Side-chain replacements in a minibinder against a YCII-related protein

The target is the YCII-related domain-containing protein from Jiulongibacter sediminis.

Target sequence: MPQYVITAHDFKDKNALKRRTEARPDHLEKAKELKDKGNFVKSAALLDENQNMNGSVMLMDFESEEELQQWLKSEPYILQKVWDKVDIAEAKIATL

Starting binder sequence: MLVLVVRRIRIDRSENGNEIYAYFEVRDPDGRRYRFLRFFFFFSAFDPFIDFFFDFFRRRRRR

Co-folded model of the target and the binder:
């Protein structure tokens, strides 16, 4: 089953943080849906020097590339233009 | 028959459009690695292109 590390960075315009703040409830709801399906492992928001969120790291356990495809089409931070750069790498998540 | 395995996808969005860089590993039927391929795509409509991208590479993996 493919696992992924997703590293994303927000747009850098002056309205980017506002868009993230407005999208965040939908983002957390999507993450909860994925957690209930077993596709969400963990995430963290990246912080800038002023302690504002400006990026994301997500660990995902999708059962197929089709689930990755559907996530890309439905992620609120993508749809609402919060992230301008998204790096998706196949990974092996350690089990402890 | 050679197989393409998706190793990495990088998406870079701007006001003028979207760029996708896709990195693939080419393997033989025995699973041995031959080379890496890099694809670059530029598009304005995100959802239709994501469907095209995955459908294209999904068919390659089934062969």
């Amino acid at each position: 089953m493919p696992q992924y590390v997703i590293t994303a960075h927000d747009f850098k315009d002056k309205n980017a943080l506002k868009r993230r703040t407005e999208a965040r409830p939908d983002h957390l709801e999507k993450a909860k849906e994925l957690k209930d399906k077993g596709n969400f492992v963990k995430s963290a928001a990246l912080l800038d020097e002023n302690q504002n969120m400006n990026g994301s790291v997500m660990l995902m356990d999708f059962e197929s590339e089709e689930e990755l495809q559907q996530w890309l089409k439905s992620e609120p931070y993508i749809l609402q233009k919060v992230w301008d750069k998204v790096d998706i790498a196949e990974a092996k998540i350690a089990t402890l | 028959m050679l197989v393409l395995v998706v190793r990495r996808i990088r998406i870079d969005r701007s006001e003028n459009g979207n760029e996708i860089y896709a990195y693939f590993e080419v393997r033989d039927p025995d699973g041995r690695r031959y080379r890496f391929l890099r694809f670059f795509f530029f598009f304005s409509a995100f959802d239709p292109f994501i469907d095209f991208f995955f459908d294209f590479f999904r068919r390659r993996r089934r062969r």

All structures here, and all verdicts on whether a replacement strengthens, weakens or preserves binding, are computed rather than measured.

1. Problem: Arg8, on the binder's first strand, forms a salt bridge with target Asp87 and rests against Ala89. What happens on changing Arg8 to Tyr? Solution: The variant ranks far worse than its parent sequence, the best design so far, and cannot be placed reliably on the target. Losing the positive charge opposite Asp87 may contribute.

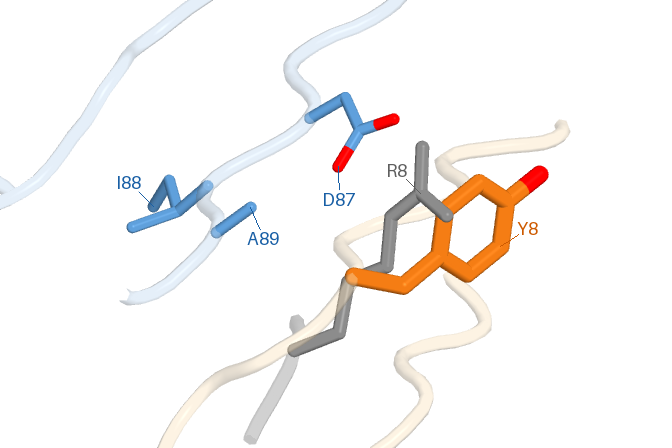
Arg8 to Tyr overlaid on the parent pose near target Asp87 and Ala89, with the old side chain gray, the new one orange and target residues blue. In every panel, a dashed line is a polar contact in that particular model; some don't hold up in repeat predictions, and the text doesn't count them.

2. Problem: How does binder Arg8 to Gln fare at the same contacts with target Asp87 and Ala89? Solution: Predicted affinity decreases sharply, and no dependable binding mode emerges. Glutamine can donate hydrogen bonds, but probably lacks the charge and reach this site favors.

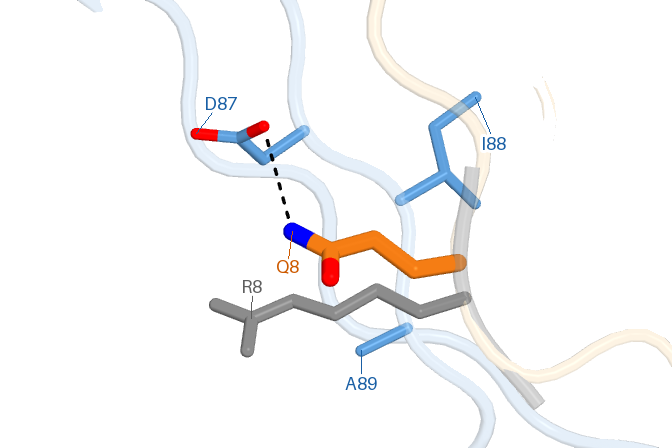
Arg8 to Gln beside target Asp87, Ile88 and Ala89.

3. Problem: Binder Arg8 pairs with target Asp87, while Phe54, on the binder's helix, lies against target Glu65, Leu68, Gln69 and Leu72. What follows from Arg8 to Lys with Phe54 to Leu? Solution: The pair is predicted to be very harmful, leaving the binder's placement uncertain. Keeping the charge at one position and the hydrophobicity at the other is apparently insufficient, though either replacement could be responsible.

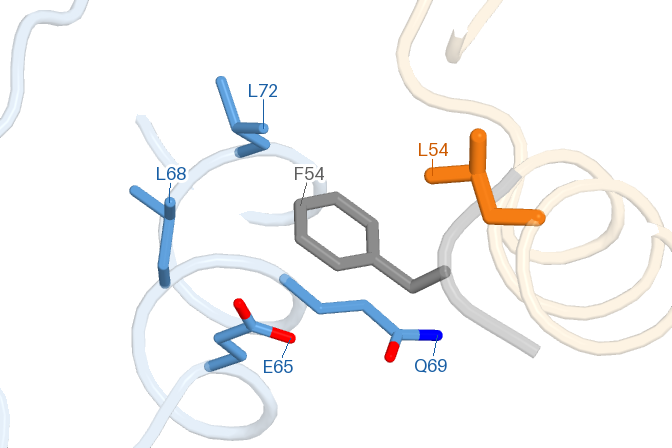
Phe54 to Leu overlaid on the parent pose near target Glu65, Leu68, Gln69 and Leu72.

4. Problem: On the binder's first strand, Val6 grazes target Glu65 and Glu90, and Arg7 holds Glu90 through a backbone hydrogen bond and a salt bridge. What do Val6 to Leu and Arg7 to Thr do? Solution: The modelled interface improves greatly, and this variant becomes the parent sequence. The longer Leu6 reaches target Glu65, Thr7 keeps the backbone bond, and binder Arg27 takes over the salt bridge to Glu90. Added packing and threonine's preference for strands may both help.

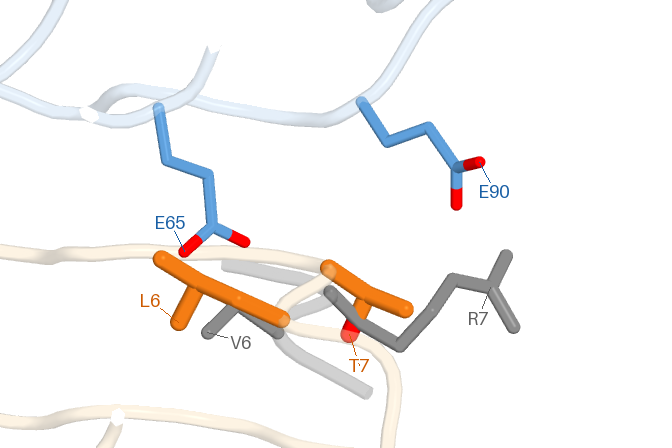
Val6 to Leu and Arg7 to Thr with target Glu65 and Glu90.

5. Problem: Binder Arg10, on the first strand, only brushes target Val86 and Asp87, while binder Phe54 covers target Leu68, Gln69 and Leu72. What comes of Arg10 to Thr with Phe54 to Arg? Solution: The variant ranks worse. Arg54 loses both leucine contacts and brings its charge near target Lys73, while binder Asp51 and Arg58 lose their hydrogen bonds to target Gln69. Poorer packing and repulsion are plausible causes, but this variant cannot separate the two replacements.

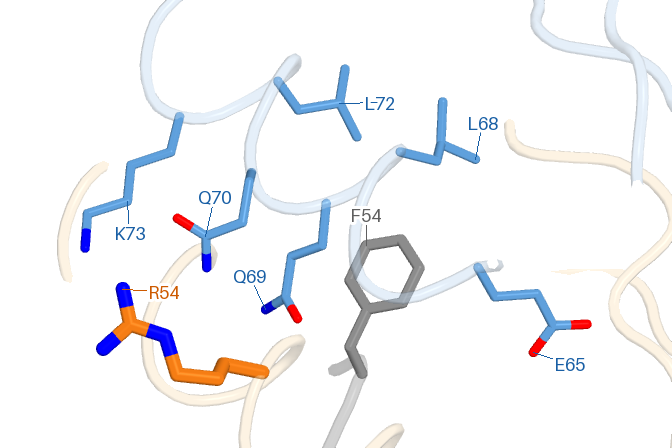
Phe54 to Arg near target Leu68, Gln69, Leu72 and Lys73.

6. Problem: What does binder Phe54 to His do alone, where the ring meets target Leu68, Gln69 and Leu72? Solution: It is predicted to impair binding. His54 touches target Gln69 and hydrogen bonds to Gln70, but leaves the leucines, and binder Asp51 and Arg58 again lose their bonds to Gln69. A polar ring seems a poor match for this hydrophobic patch.

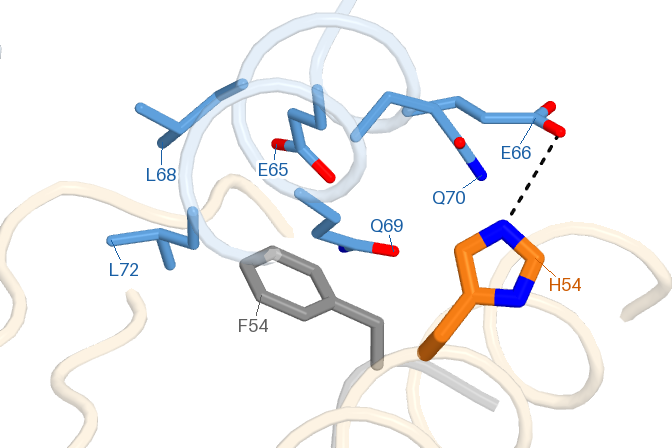
Phe54 to His near target Leu68, Gln69, Gln70 and Leu72.

7. Problem: Arg27, on the binder's second strand, forms a salt bridge with target Glu90. What is the effect of Arg27 to Tyr? Solution: The modelled interface deteriorates. Tyr27 makes no lasting contact with the target, and the likely cost is a lost salt bridge that no other residue replaces.

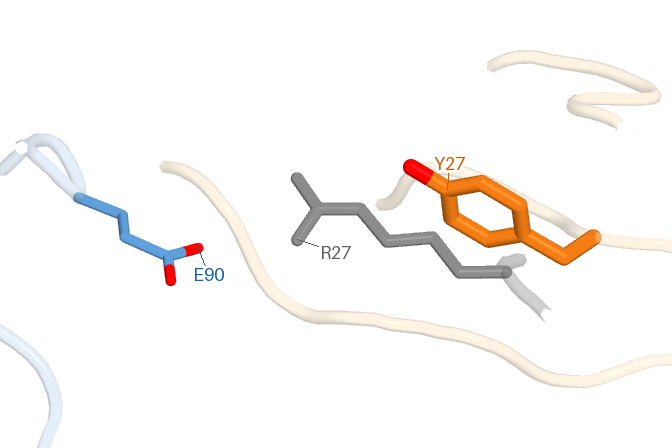
Arg27 to Tyr with target Glu90.

8. Problem: Binder Phe54 presents a broad face to target Leu68, Gln69 and Leu72. How does Phe54 to Ser compare? Solution: Predicted affinity decreases. Ser54 hydrogen bonds to target Gln69, but binder Asp51 and Arg58 no longer do. New polar contacts, including a salt bridge from binder Arg60 to target Glu65, apparently cannot make up for the ring's packing.

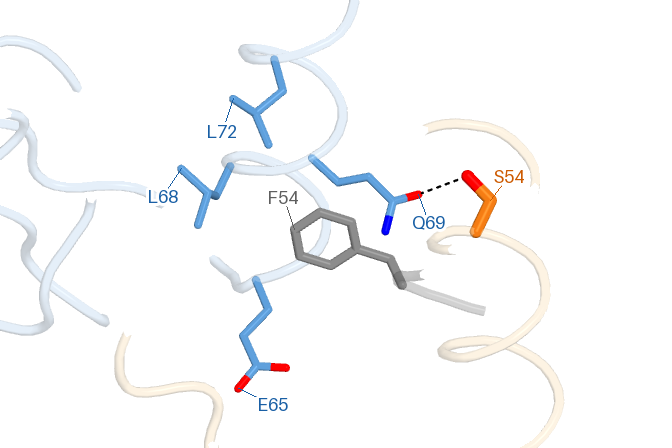
Phe54 to Ser facing target Glu65, Leu68, Gln69 and Leu72.

9. Problem: Binder Arg8 pairs with target Asp87, and Arg61, on the binder's helix, with target Glu65. What results from Arg8 to Lys plus Arg61 to Lys? Solution: The variant ranks far worse. Lys8 retains its contacts with target Asp87 and Ala89, but Lys61 disengages, and binder Asp51 stops packing against target Lys73. Lysine is shorter than arginine and offers fewer hydrogen bonds, which could matter at either position.

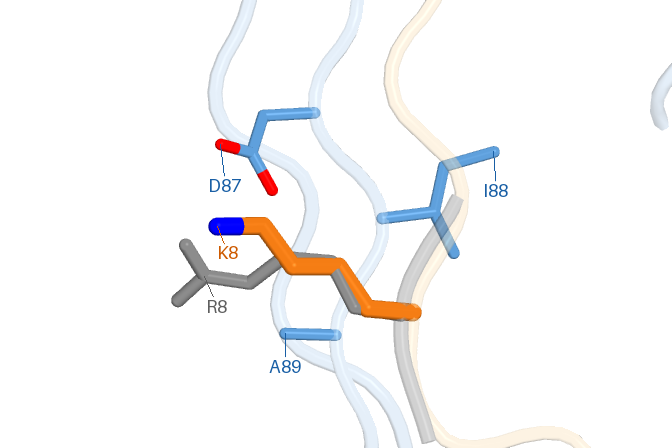
Arg8 to Lys beside target Asp87, Ile88 and Ala89.

10. Problem: Ile9, on the binder's first strand, meets target Ile88 through both a backbone hydrogen bond and packing. What about Ile9 to Gln? Solution: This is predicted to impair binding severely, and the complex has no reliable arrangement. A branched, hydrophobic side chain probably supports the strand pairing better than a flexible, polar one.

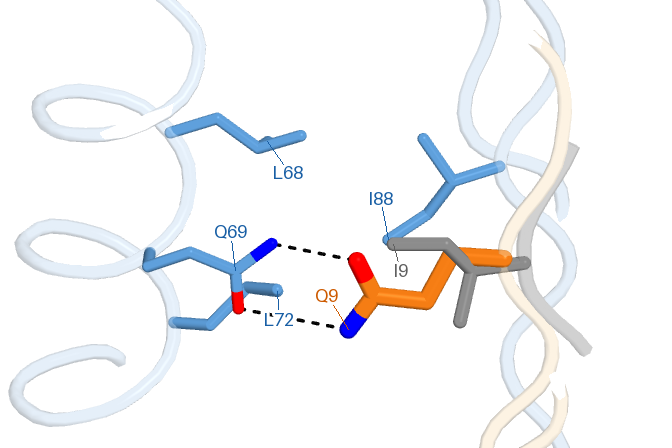
Ile9 to Gln among target Leu68, Gln69, Leu72 and Ile88.

11. Problem: Binder Arg27 supplies the salt bridge to target Glu90. How does Arg27 to Leu fare? Solution: It is predicted to be harmless, ranking about level, and the parent sequence stays as it is. Leu27 has no stable target contact, but binder Arg33 now pairs with Glu90. That substitute bridge may explain the difference from tyrosine.

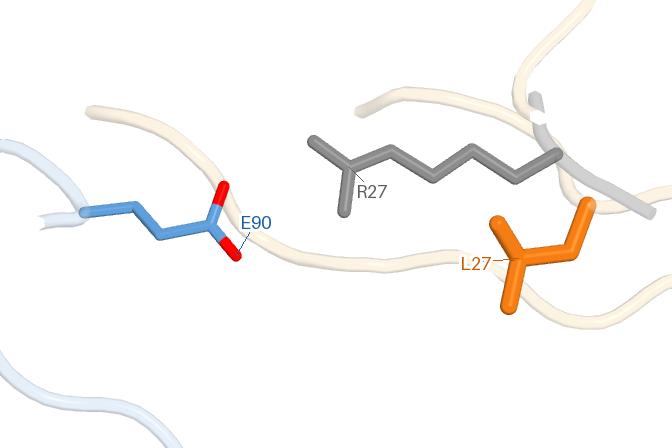
Arg27 to Leu with target Glu90.

12. Problem: Arg13, on the binder's first strand, hydrogen bonds to the backbone of target Ile78, and both packs and pairs backbones with Asp84. What does Arg13 to Ile bring? Solution: Predicted affinity increases, and the replacement is carried forward. Ile13 keeps the Asp84 contacts and trades the Ile78 bond for packing against target Phe11. Covering that aromatic ring probably outweighs the lost bond.

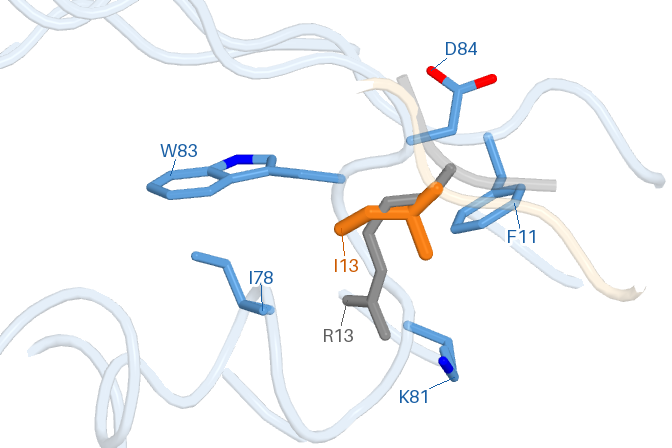
Arg13 to Ile near target Phe11, Ile78 and Asp84.

13. Problem: Binder Thr7 shares a backbone hydrogen bond with target Glu90. What happens on changing Thr7 to Arg, the starting residue? Solution: The modelled interface deteriorates markedly. Arg7 regains its salt bridge to Glu90, but binder Arg27 loses its own, and binder Ile13 stops packing against target Asp84. Since Leu6 remains, threonine matters in itself here, perhaps by steadying the strand and leaving Glu90 available to Arg27.

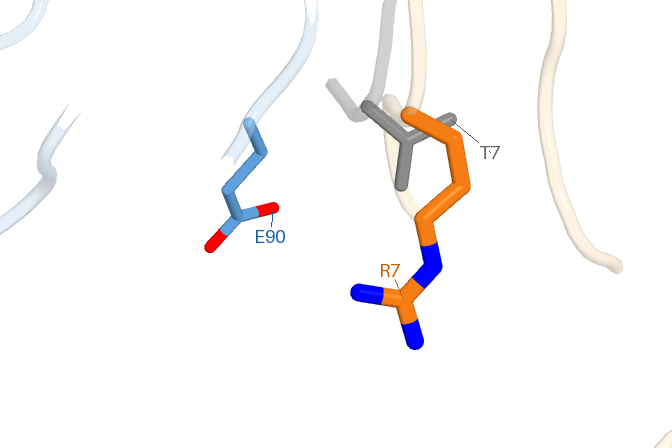
Thr7 to Arg with target Glu90.

14. Problem: On the binder's helix, Phe46 touches target Ile78 and Asp47 touches target Lys73. What follows from Phe46 to Lys with Asp47 to Gln? Solution: Together they are predicted to be very harmful. Neither new residue keeps steady contact with the target. The cause could be lost hydrophobic packing, a less favorable charge near Lys73, or both.

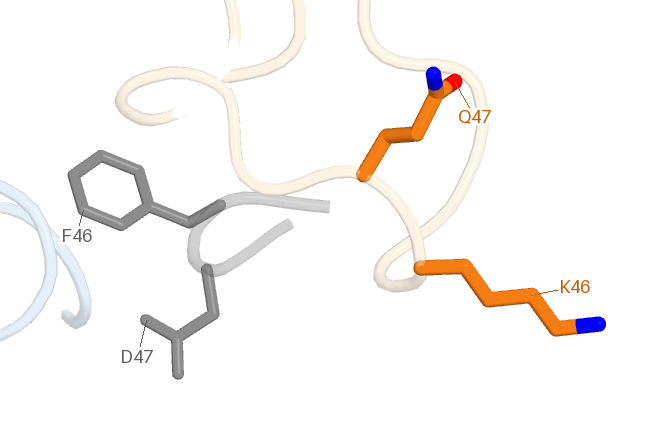
Phe46 to Lys and Asp47 to Gln, with the parent binder overlaid on the variant's pose.

15. Problem: Glu15 sits in a binder loop and has no persistent target contact. What is the effect of Glu15 to Leu? Solution: The variant ranks far worse, with no trustworthy placement on the target. The contacts do not explain this result.

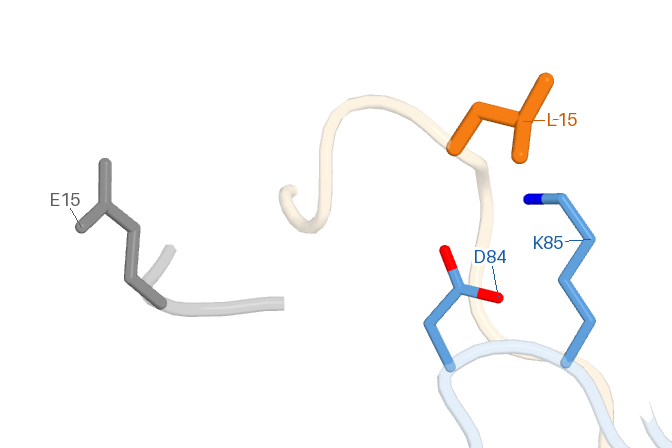
Glu15 to Leu overlaid on the parent pose near target Asp84 and Lys85.

16. Problem: Binder Thr7 bonds to the backbone of target Glu90, and binder Phe54 rests on target Leu68, Gln69 and Leu72. How do Thr7 to Arg and Phe54 to Arg behave together? Solution: Predicted affinity decreases steeply, and the binding mode becomes uncertain. This fits the earlier losses at both positions, although each one's share is unknown.

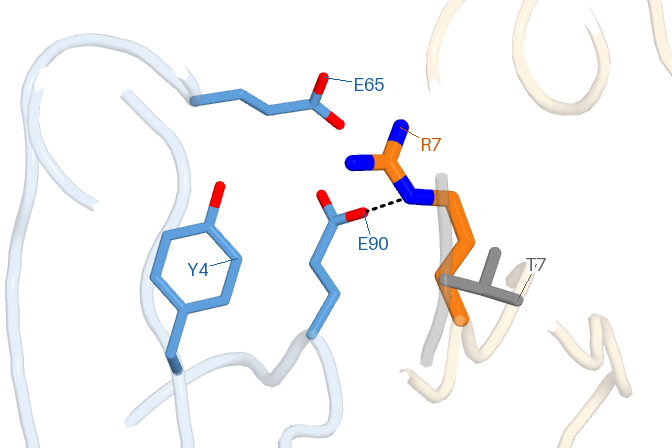
Thr7 to Arg near target Tyr4, Glu65 and Glu90.

17. Problem: Asp51, in the binder's helix, hydrogen bonds to target Gln69 and meets Lys73 through packing and a salt bridge. What does Asp51 to Pro do? Solution: It is predicted to impair binding greatly. Pro51 keeps only the packing, and binder Ile50, Arg58 and Arg61 lose contacts with target Lys73, Gln69 and Glu65, respectively. Besides removing a charge, proline probably distorts the helix.

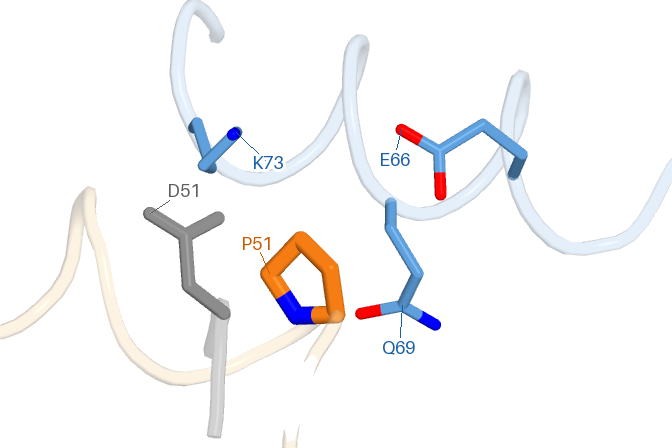
Asp51 to Pro beside target Glu66, Gln69 and Lys73.

18. Problem: On the binder's first strand, Ile11 touches target Leu72 and pairs backbones with Val86, while Asp12 forms a salt bridge with target Lys85. What comes of Ile11 to Phe with Asp12 to Glu? Solution: The variant ranks far worse and yields no convincing complex. The ring may crowd the interface, or the longer acid may fit poorly; neither is tested alone.

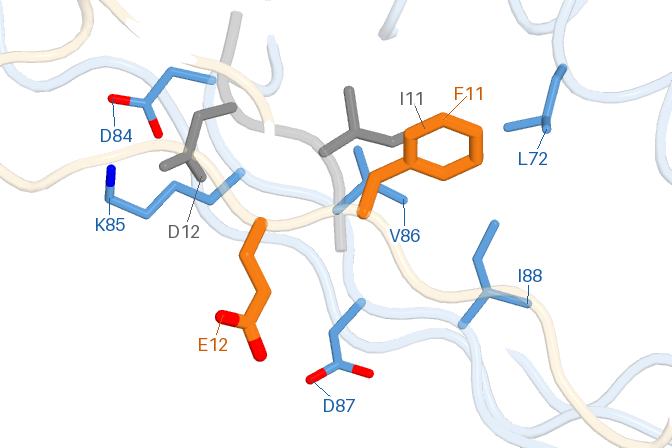
Ile11 to Phe and Asp12 to Glu overlaid on the parent pose near target Leu72, Lys85 and Val86.

19. Problem: In the current parent sequence, binder Arg10 lies against target Asp87. How does Arg10 to Thr fare alone? Solution: It is predicted to be helpful and is kept. Thr10 hydrogen bonds to Asp87. In the binder's loops, Gly17 gains a backbone hydrogen bond to target Lys81, and Phe43 settles against target Leu79 and Lys81. Threonine may seat the strand better, which suggests that Arg54 caused the loss in variant 5.

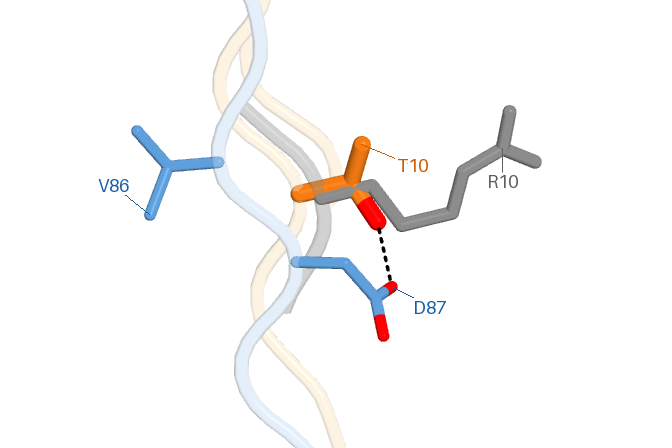
Arg10 to Thr with target Val86 and Asp87.

The best design overall is variant 19, which carries Val6 to Leu, Arg7 to Thr, Arg10 to Thr and Arg13 to Ile. It ranks far better than the start, and its interface is predicted with confidence.

Final binder sequence: MLVLVLTRITIDISENGNEIYAYFEVRDPDGRRYRFLRFFFFFSAFDPFIDFFFDFFRRRRRR

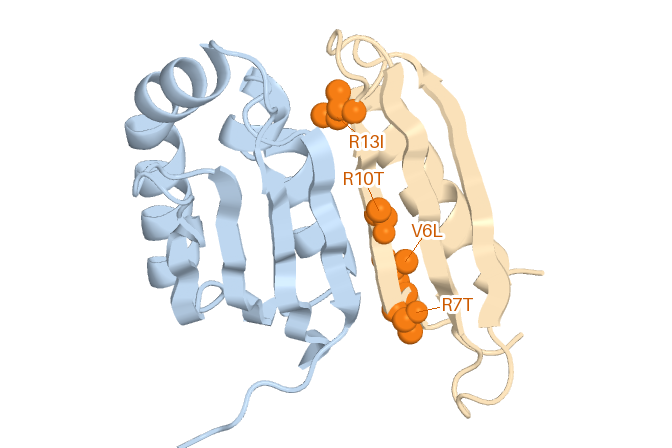
The final complex, with the target pale blue, the binder pale orange and side chains that differ from the start as orange spheres.

The predictions favor a binder whose residues 7 to 13 pair, backbone to backbone, with the target strand from Asp84 to Glu90. Side chains that branch close to the backbone suit much of this stretch: threonine at binder positions 7 and 10, and isoleucine at 9, 13 and probably 11, near hydrophobic target residues. Arginine is favored at binder position 8, opposite target Asp87. Target Glu90 appears to want a positive partner from outside that strand, such as binder Arg27 or Arg33.

On the binder's helix, the predictions favor a large hydrophobic ring at position 54 against target Leu68 and Leu72. The best design also retains Phe46 against target Ile78 and Leu79, the acidic Asp47 and Asp51 beside target Lys73, and hydrogen bonds from Asp51 and Arg58 to target Gln69.

The predictions disfavor polar residues at binder positions 9 and 54, arginine at 7, tyrosine at 27, proline at 51 and leucine at 15. Even conservative replacements deserve caution, since the paired changes that preserve charge or hydrophobicity around positions 8 and 11 all rank far worse.